The binding site on lipoprotein LppJ from Mycobacterium asiaticum posed a mixed chemical problem. Its strands carry aromatic and aliphatic side chains right beside an arginine, and the surrounding loops are rich in glycine and histidine. A binder had to cover nonpolar surface without stranding the polar groups scattered through it. All structures and binding effects described here were computed, not measured, and the predictions may be mistaken.

Target sequence: MGAIFVSVDRLHATPADALSRADNVSDEQSRAQAVGAAGRVVDVAGLRPTTAGYLLMSCGGHEDPPYQGAIHLTFALPTEQRADTYFQTVAAALRSDGWIEGLPPGGHAYGSTLSKDGVTVILYRHDDNPGLGVLRLYGECRNTNDHRNDATGWVDVTSQVGLGR

Starting sequence of the 88-residue helical minibinder: GEREAIEALAKISGRVSYIANKLLHGKVASLKEAREFKEELKELRQQLIEIKKMNVESLELHYLILADDISFALDNIDAYEKYIEENQ

A model of the two together, with the target as the first chain:
């Protein structure tokens, strides 16, 4: 009896998720997920982006399918606040927007890692420019189109993730 | 030329992403493997420096991001080593 009522509630939460988890997504869907999520993070955390690049990235790093959308974004750090305190503020804002902080058991990453709806973000201070933070974003690993022999590179998407978009 | 630079950058990017992915998902088998990856990343950094000398203007964003990719992967290895030391 309880399963019937619980199932109804979960159906309202899952139909779009189930569709978005289809076996394959297009290149444009991978990009839309990554750019859209990056823009949401910028808005929620009040980041001040300086650069943003997009790449359709192999999930395993061998240039083989499947692929995920990936964002590399730099943002300005406030000059009057400690960077570690600022990153804690950013992480708190994301947690309030439903992001879950942490890595899977056994995972290790430099910086703060958060995830939501299959999207992972990692936040850290830029090694070579102490006035900048870096946000790395990885979309869902569901794009099975074959790009092994494409000589693709990072595409500038700075205007697509900025404040007020 | 530009084609050669793009192909070389893509190869470096693939290896760096592979190493970073293994670290992120806890799939590095040992400190020995992590240290081998560290040495590989240093070699890839040198290769990137050589490719940048080709001065292909259209690839400046690629150079910028890939340099950070390598630094980030090296930072991830440092984090892995620290984790292992603290949990032994």

The starting binder engaged mainly through helix 3, which ran from the target's Trp154 past Arg136 to His108, while helix 1 met the target loop spanning Cys59 to His62. Each variant carried mutations in the binder and was compared with the working design, the best one up to that point.

E7I made essentially no difference to the prediction. Neither glutamate nor isoleucine at this helix 1 position held a steady contact with the target, and the starting binder remained the working design.

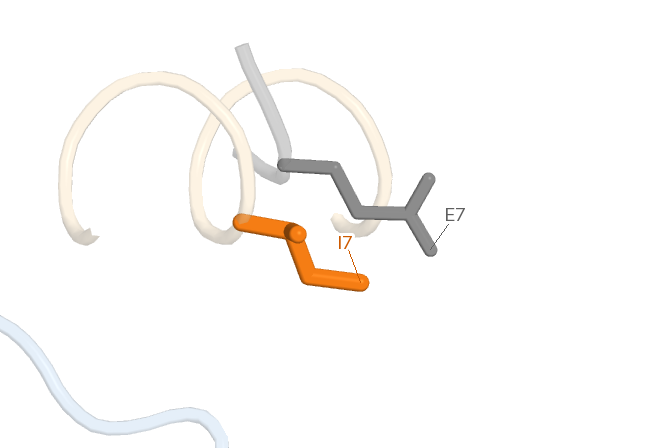
E7I, with no target residue near enough to draw; close-ups show old side chains in gray, new ones in orange and target residues in blue. Only one of the repeated predictions is pictured each time, with dashes for its possible hydrogen bonds; a bond that most other predictions lack is treated as absent in the text.

I65L with D69S was computed to be strongly unfavorable. On helix 3, leucine still lay against the target's His72 and Trp154, but serine reduced a salt bridge with the target's Arg136 to a hydrogen bond. The binder's Leu61 also lost touch with Trp154. Either the altered branching or the missing charge could have been responsible, and both mutations were dropped.

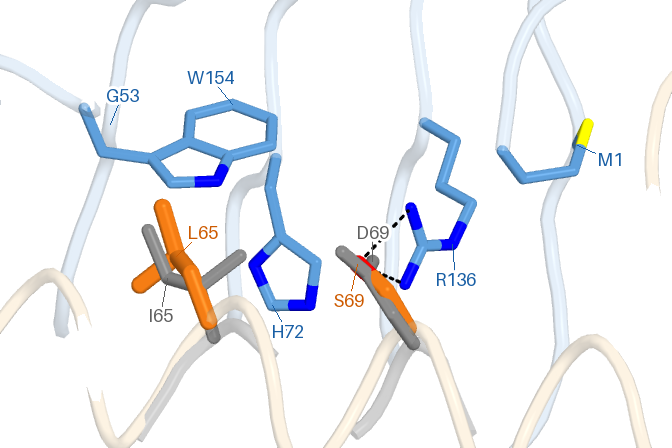
I65L and D69S beside the target's His72, Arg136 and Trp154.

S17D and D68Q together came out far behind in the prediction, with no reliable placement on the target. Ser17 on helix 1 had only grazed the target's Gly61. Asp68 on helix 3 had been hydrogen-bonded to the target's His72 and Tyr124 and salt-bridged to Arg136. Neutral glutamine cannot form that ion pair, which made it a plausible culprit, although the new charge at 17 may also have hurt.

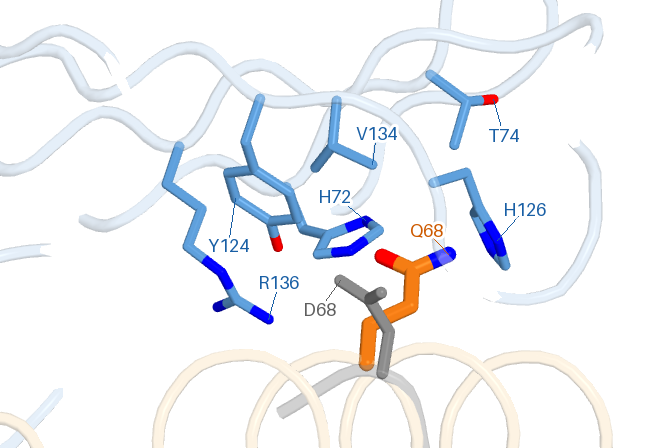
D68Q laid onto the earlier pose, near the target's His72, Tyr124 and Arg136.

Pairing I65L with Y83L was also computed to be highly unfavorable, and the binding mode became uncertain. Tyr83, late in helix 3, had rested on the target's His108, and leucine offers no ring to match it. However, I65L had now appeared in two poor variants, suggesting that the surface at the target's His72 and Trp154 might prefer the β-branched shape of isoleucine.

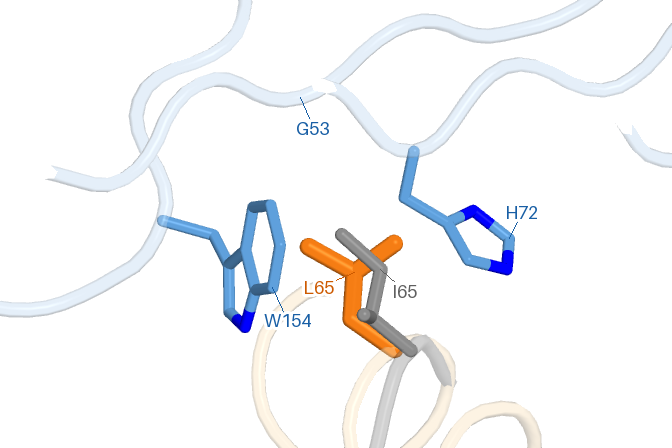
I65L laid onto the earlier pose, by the target's Gly53, His72 and Trp154.

E85K left the prediction about level and was not kept. This position near the end of helix 3 had no lasting target contact with either charge. Elsewhere, the binder's Leu24 reached the target's Ile122 and its Leu61 slipped off Trp154, with no evident net effect.

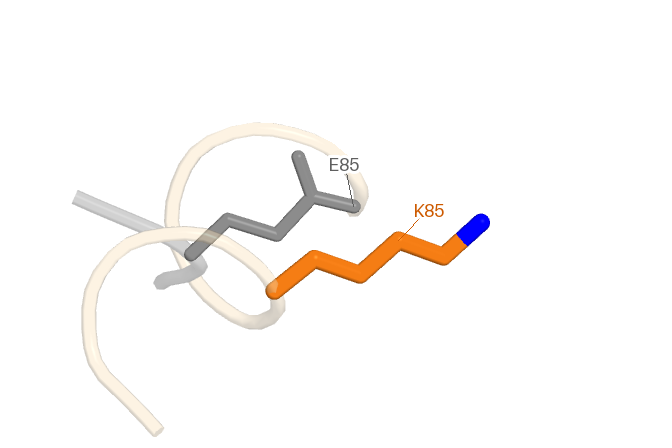
E85K, with no target residue close enough to show.

The variant carrying L61V and F72R fell far behind in the prediction and could not be placed with confidence. On helix 3, Leu61 had covered the target's Trp154 and Asp156, and Phe72 had nestled among its Tyr110, Ile122, Tyr124 and Arg136. Arginine would bring a positive charge into a largely nonpolar patch beside another arginine, a likely penalty, though the shorter reach of valine could have contributed.

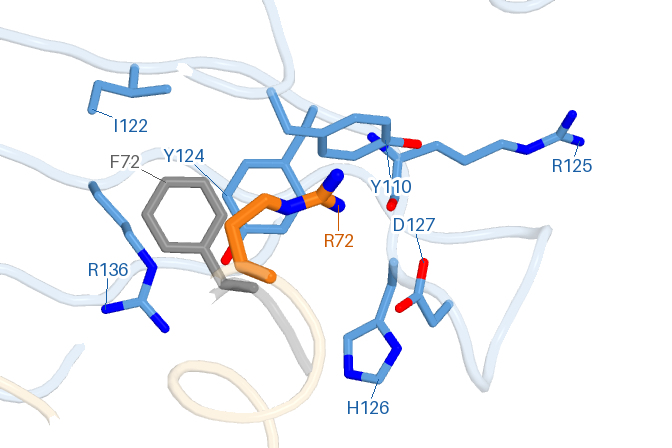
F72R laid onto the earlier pose, among the target's Tyr110, Ile122, Tyr124 and Arg136.

N21L was computed to be strongly favorable, and this variant became the working design. Asn21 on helix 1 had made a hydrogen bond to the backbone of the target's Cys59, whereas leucine leaned on the ring of the target's Tyr138. The binder's Ser17 also gained contact with Met57, and its Leu24 with Pro104 and Ile122. Burying nonpolar surface and seating helix 1 more fully appeared to be worth much more than a hydrogen bond that water could equally supply.

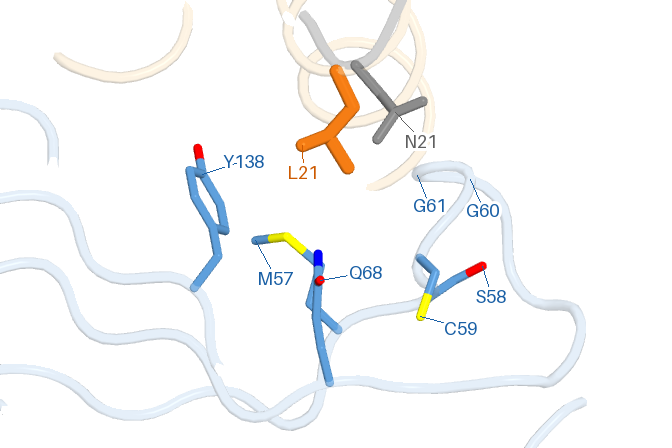
N21L with the target's Met57, Cys59 and Tyr138.

D68Y plus Y83F came out well behind in the prediction, leaving no trustworthy pose. Phenylalanine at 83 removed only a hydroxyl from the ring that had met the target's His108. Tyrosine at 68 put a bulky neutral ring where a small carboxylate had linked the target's His72, Tyr124 and Arg136, so it seemed the likelier cause.

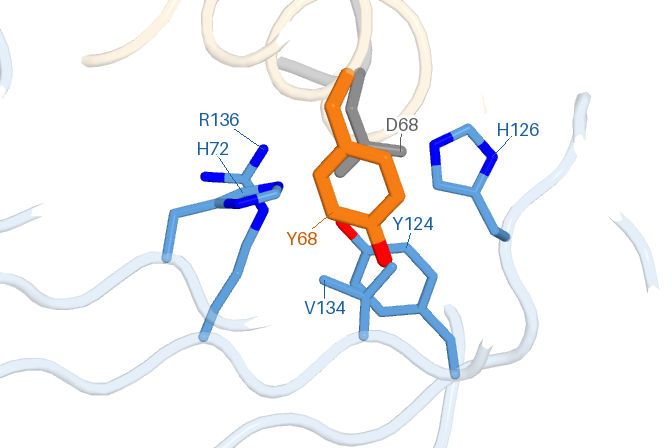
D68Y laid onto the earlier pose, facing the target's His72, Tyr124 and Arg136.

On its own, F72L was computed to be very unfavorable. Leucine kept contact with the target's Tyr124 and touched Tyr110, but gave up Ile122 and Arg136. The binder's Leu24 lost Pro104, and new contacts from its Leu21 to Cys59 and its Ser71 to Asp127 did not compensate. Hydrophobicity alone was apparently insufficient here, and a broad aromatic face probably suited both the neighboring tyrosine and the flat guanidinium of Arg136.

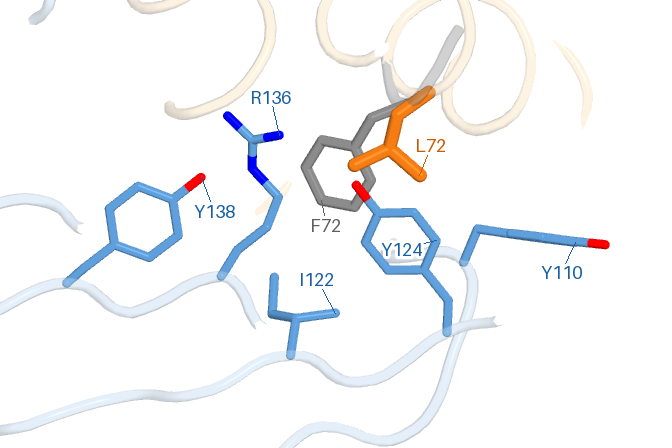
F72L among the target's Tyr110, Ile122, Tyr124 and Arg136.

E7I, now made alongside Leu21, was again computed to be neutral. This time isoleucine reached the target's Ala151, where glutamate had no steady partner. So small a peripheral contact seemed to add little, and the mutation was left out.

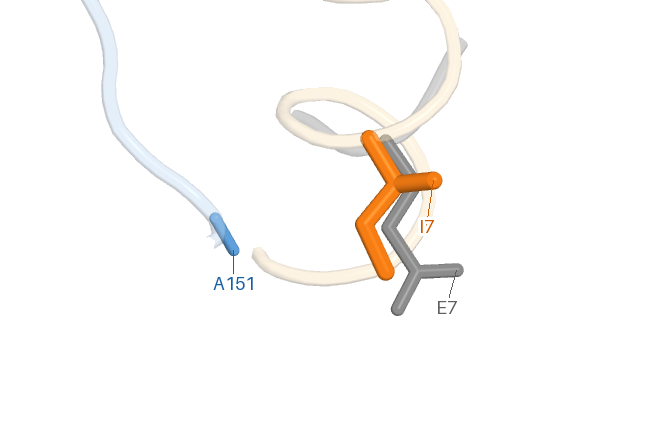
E7I next to the target's Ala151.

D68S put the binder far behind in the prediction. Serine still hydrogen-bonded to the target's His72, and a backbone hydrogen bond involving Arg136 appeared, but the salt bridge and the Tyr124 interactions vanished. The binder's Leu24 also left Pro104 and Tyr138, and its Asn76 left Ala109. This single mutation isolated the importance of Asp68, and a need for its carboxylate would also fit the glutamine and tyrosine variants.

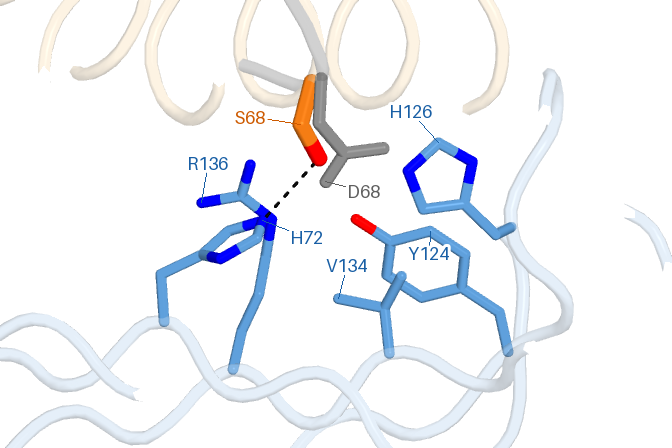
D68S with the target's His72, Tyr124 and Arg136.

Y18F combined with L61F was computed to be unfavorable. On helix 1, residue 18 shifted from the target's Gly61 and His62 to Gly60 and Gly61. Phenylalanine at 61 kept Asp156 and spread onto the target's Ala52, Gly53 and Trp154, while the binder's His62 gained side-chain contact with Trp154. The extra contacts did not explain the decline, which might have reflected crowding at 61 or the separation of residue 18 from the target's histidine.

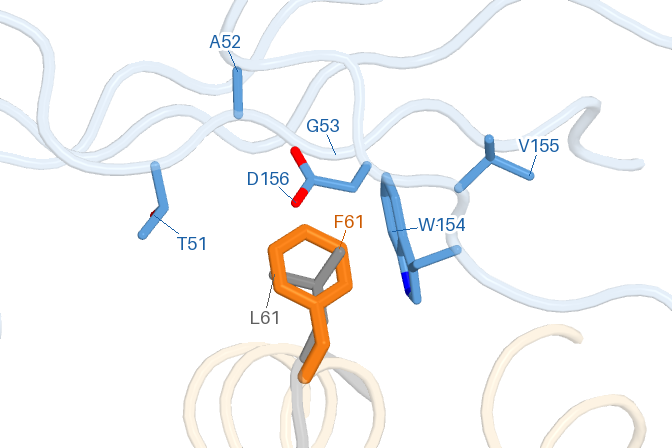
L61F near the target's Ala52, Gly53, Trp154 and Asp156.

S17M came out a long way behind in the prediction. Methionine touched the target's Met57 just as serine had, but the binder's Tyr18 lost Gly61 and its Leu24 lost Pro104 and Tyr138. The longer side chain may have propped helix 1 away from the surface, implying little spare room at this position.

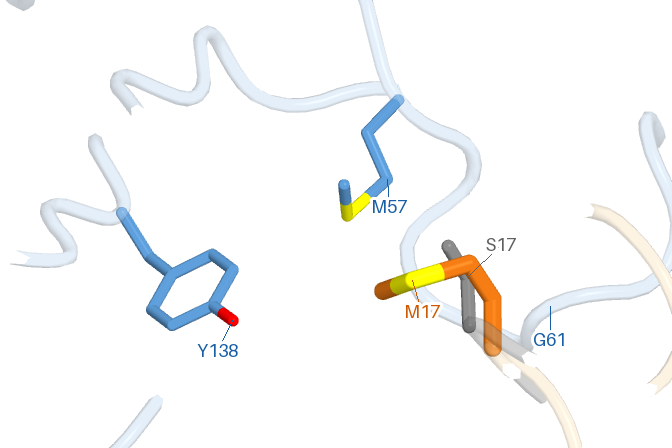
S17M beside the target's Met57, Gly61 and Tyr138.

D69G with D75Q was computed to change little, and the working design stayed as it was. Glycine gave up the salt bridge to the target's Arg136. Further along helix 3, glutamine kept contact with the target's Tyr110 while removing a negative charge near its Asp127, which gained a hydrogen bond from the binder's Ser71. A loss and a gain may have cancelled, or both may have been minor. Either way, Asp69 looked more dispensable than Asp68.

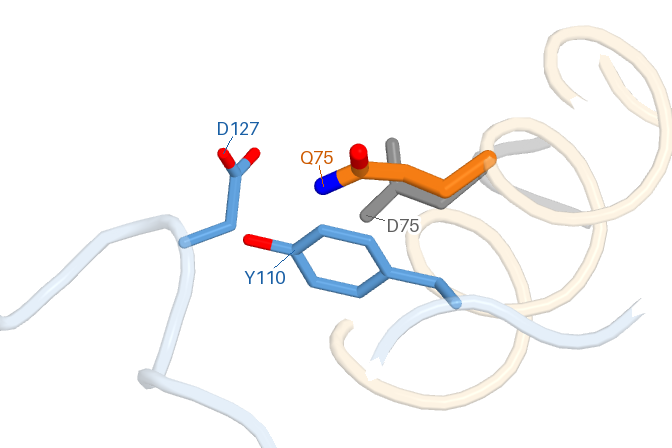
D75Q by the target's Tyr110 and Asp127.

R15E together with M54A came out ahead in the prediction, and both mutations entered the working design. Arg15 on helix 1 had merely brushed the target's Gly61, whereas glutamate hydrogen-bonded to the target's His62. The binder's Gly14 also formed a backbone-to-backbone hydrogen bond with that histidine. Residue 54, on helix 2, had no steady target contact before or after. A carboxylate is a natural partner for histidine, making R15E the likelier source of the gain, but neither mutation was tested alone.

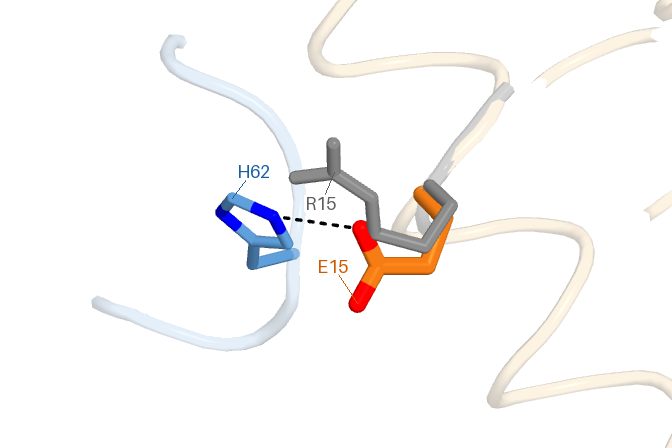
R15E with the target's His62.

E57L plus E60S was computed to be neither favorable nor unfavorable. These positions, in the loop before helix 3 and at its start, made no persistent target contacts in either form, so the glutamates stayed.

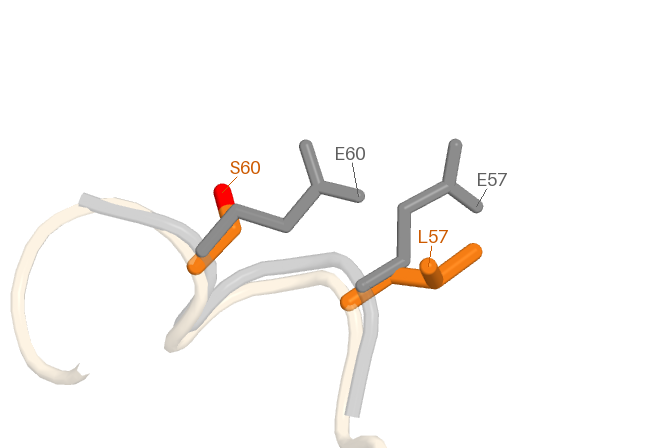
E57L and E60S, with no target residue near enough to draw.

K32E and E60S together came out roughly even in the prediction and were not adopted. Residue 32 on helix 2, like residue 60, engaged nothing on the target before or after its charge changed.

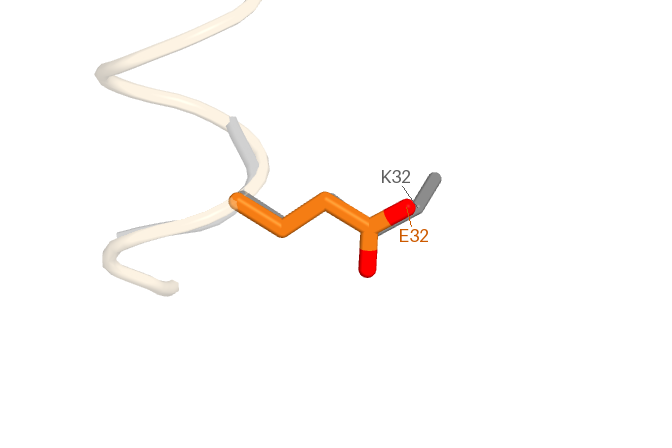
K32E, with no target residue within drawing range.

E57L alone also left the prediction essentially unchanged. The loop leucine found no target surface to cover and was not retained.

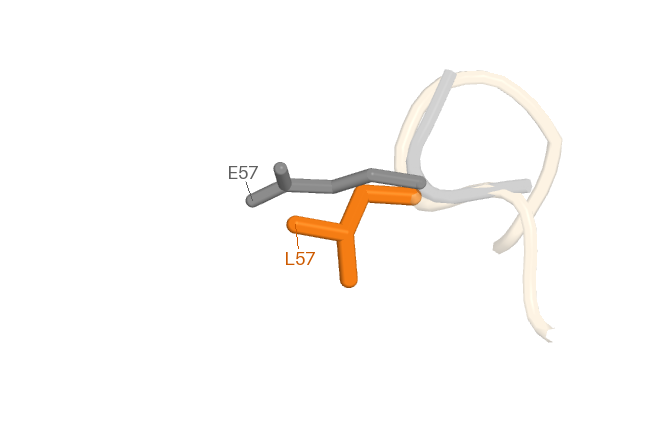
E57L, with no target residue close enough to appear.

The best design overall carried R15E, N21L and M54A. It came out far ahead of the start in the prediction, with a confidently modelled interface.

Final sequence: GEREAIEALAKISGEVSYIALKLLHGKVASLKEAREFKEELKELRQQLIEIKKANVESLELHYLILADDISFALDNIDAYEKYIEENQ

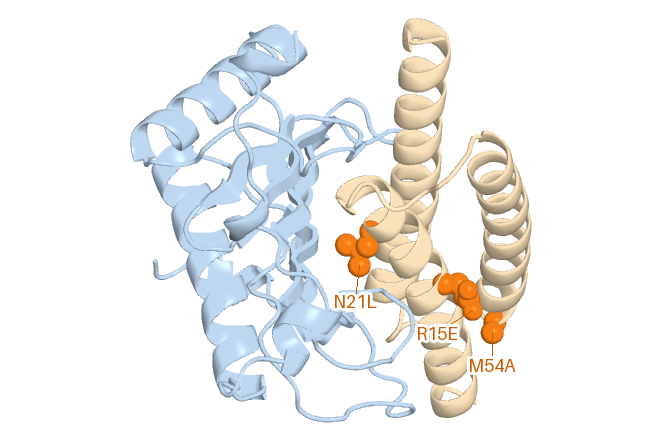
The final complex, with the target in pale blue, the binder in pale orange and side chains that differ from the start as orange spheres.

On helix 3, the predictions favored aspartate at binder position 68, joining the target's His72, Tyr124 and Arg136, and phenylalanine at 72, against its Ile122, Tyr124 and Arg136. Every variant that replaced either fell far behind. Ile65, lying on the target's Trp154, also looked worth keeping, as did the binder's Leu61, Tyr83 and Tyr18, though the evidence for these came only from paired mutations.

On helix 1, the predictions favored leucine at 21 against the target's Tyr138, a small residue at 17 beside its Met57, and probably glutamate at 15 for its His62. The binder's Leu24 was never mutated, but it lost target contacts in several poor variants. The changes to avoid were removing the carboxylate at 68, losing the ring at 72 and adding bulk at 17, while the mutations tried at 7, 32, 57, 60 and 85 offered no predicted benefit.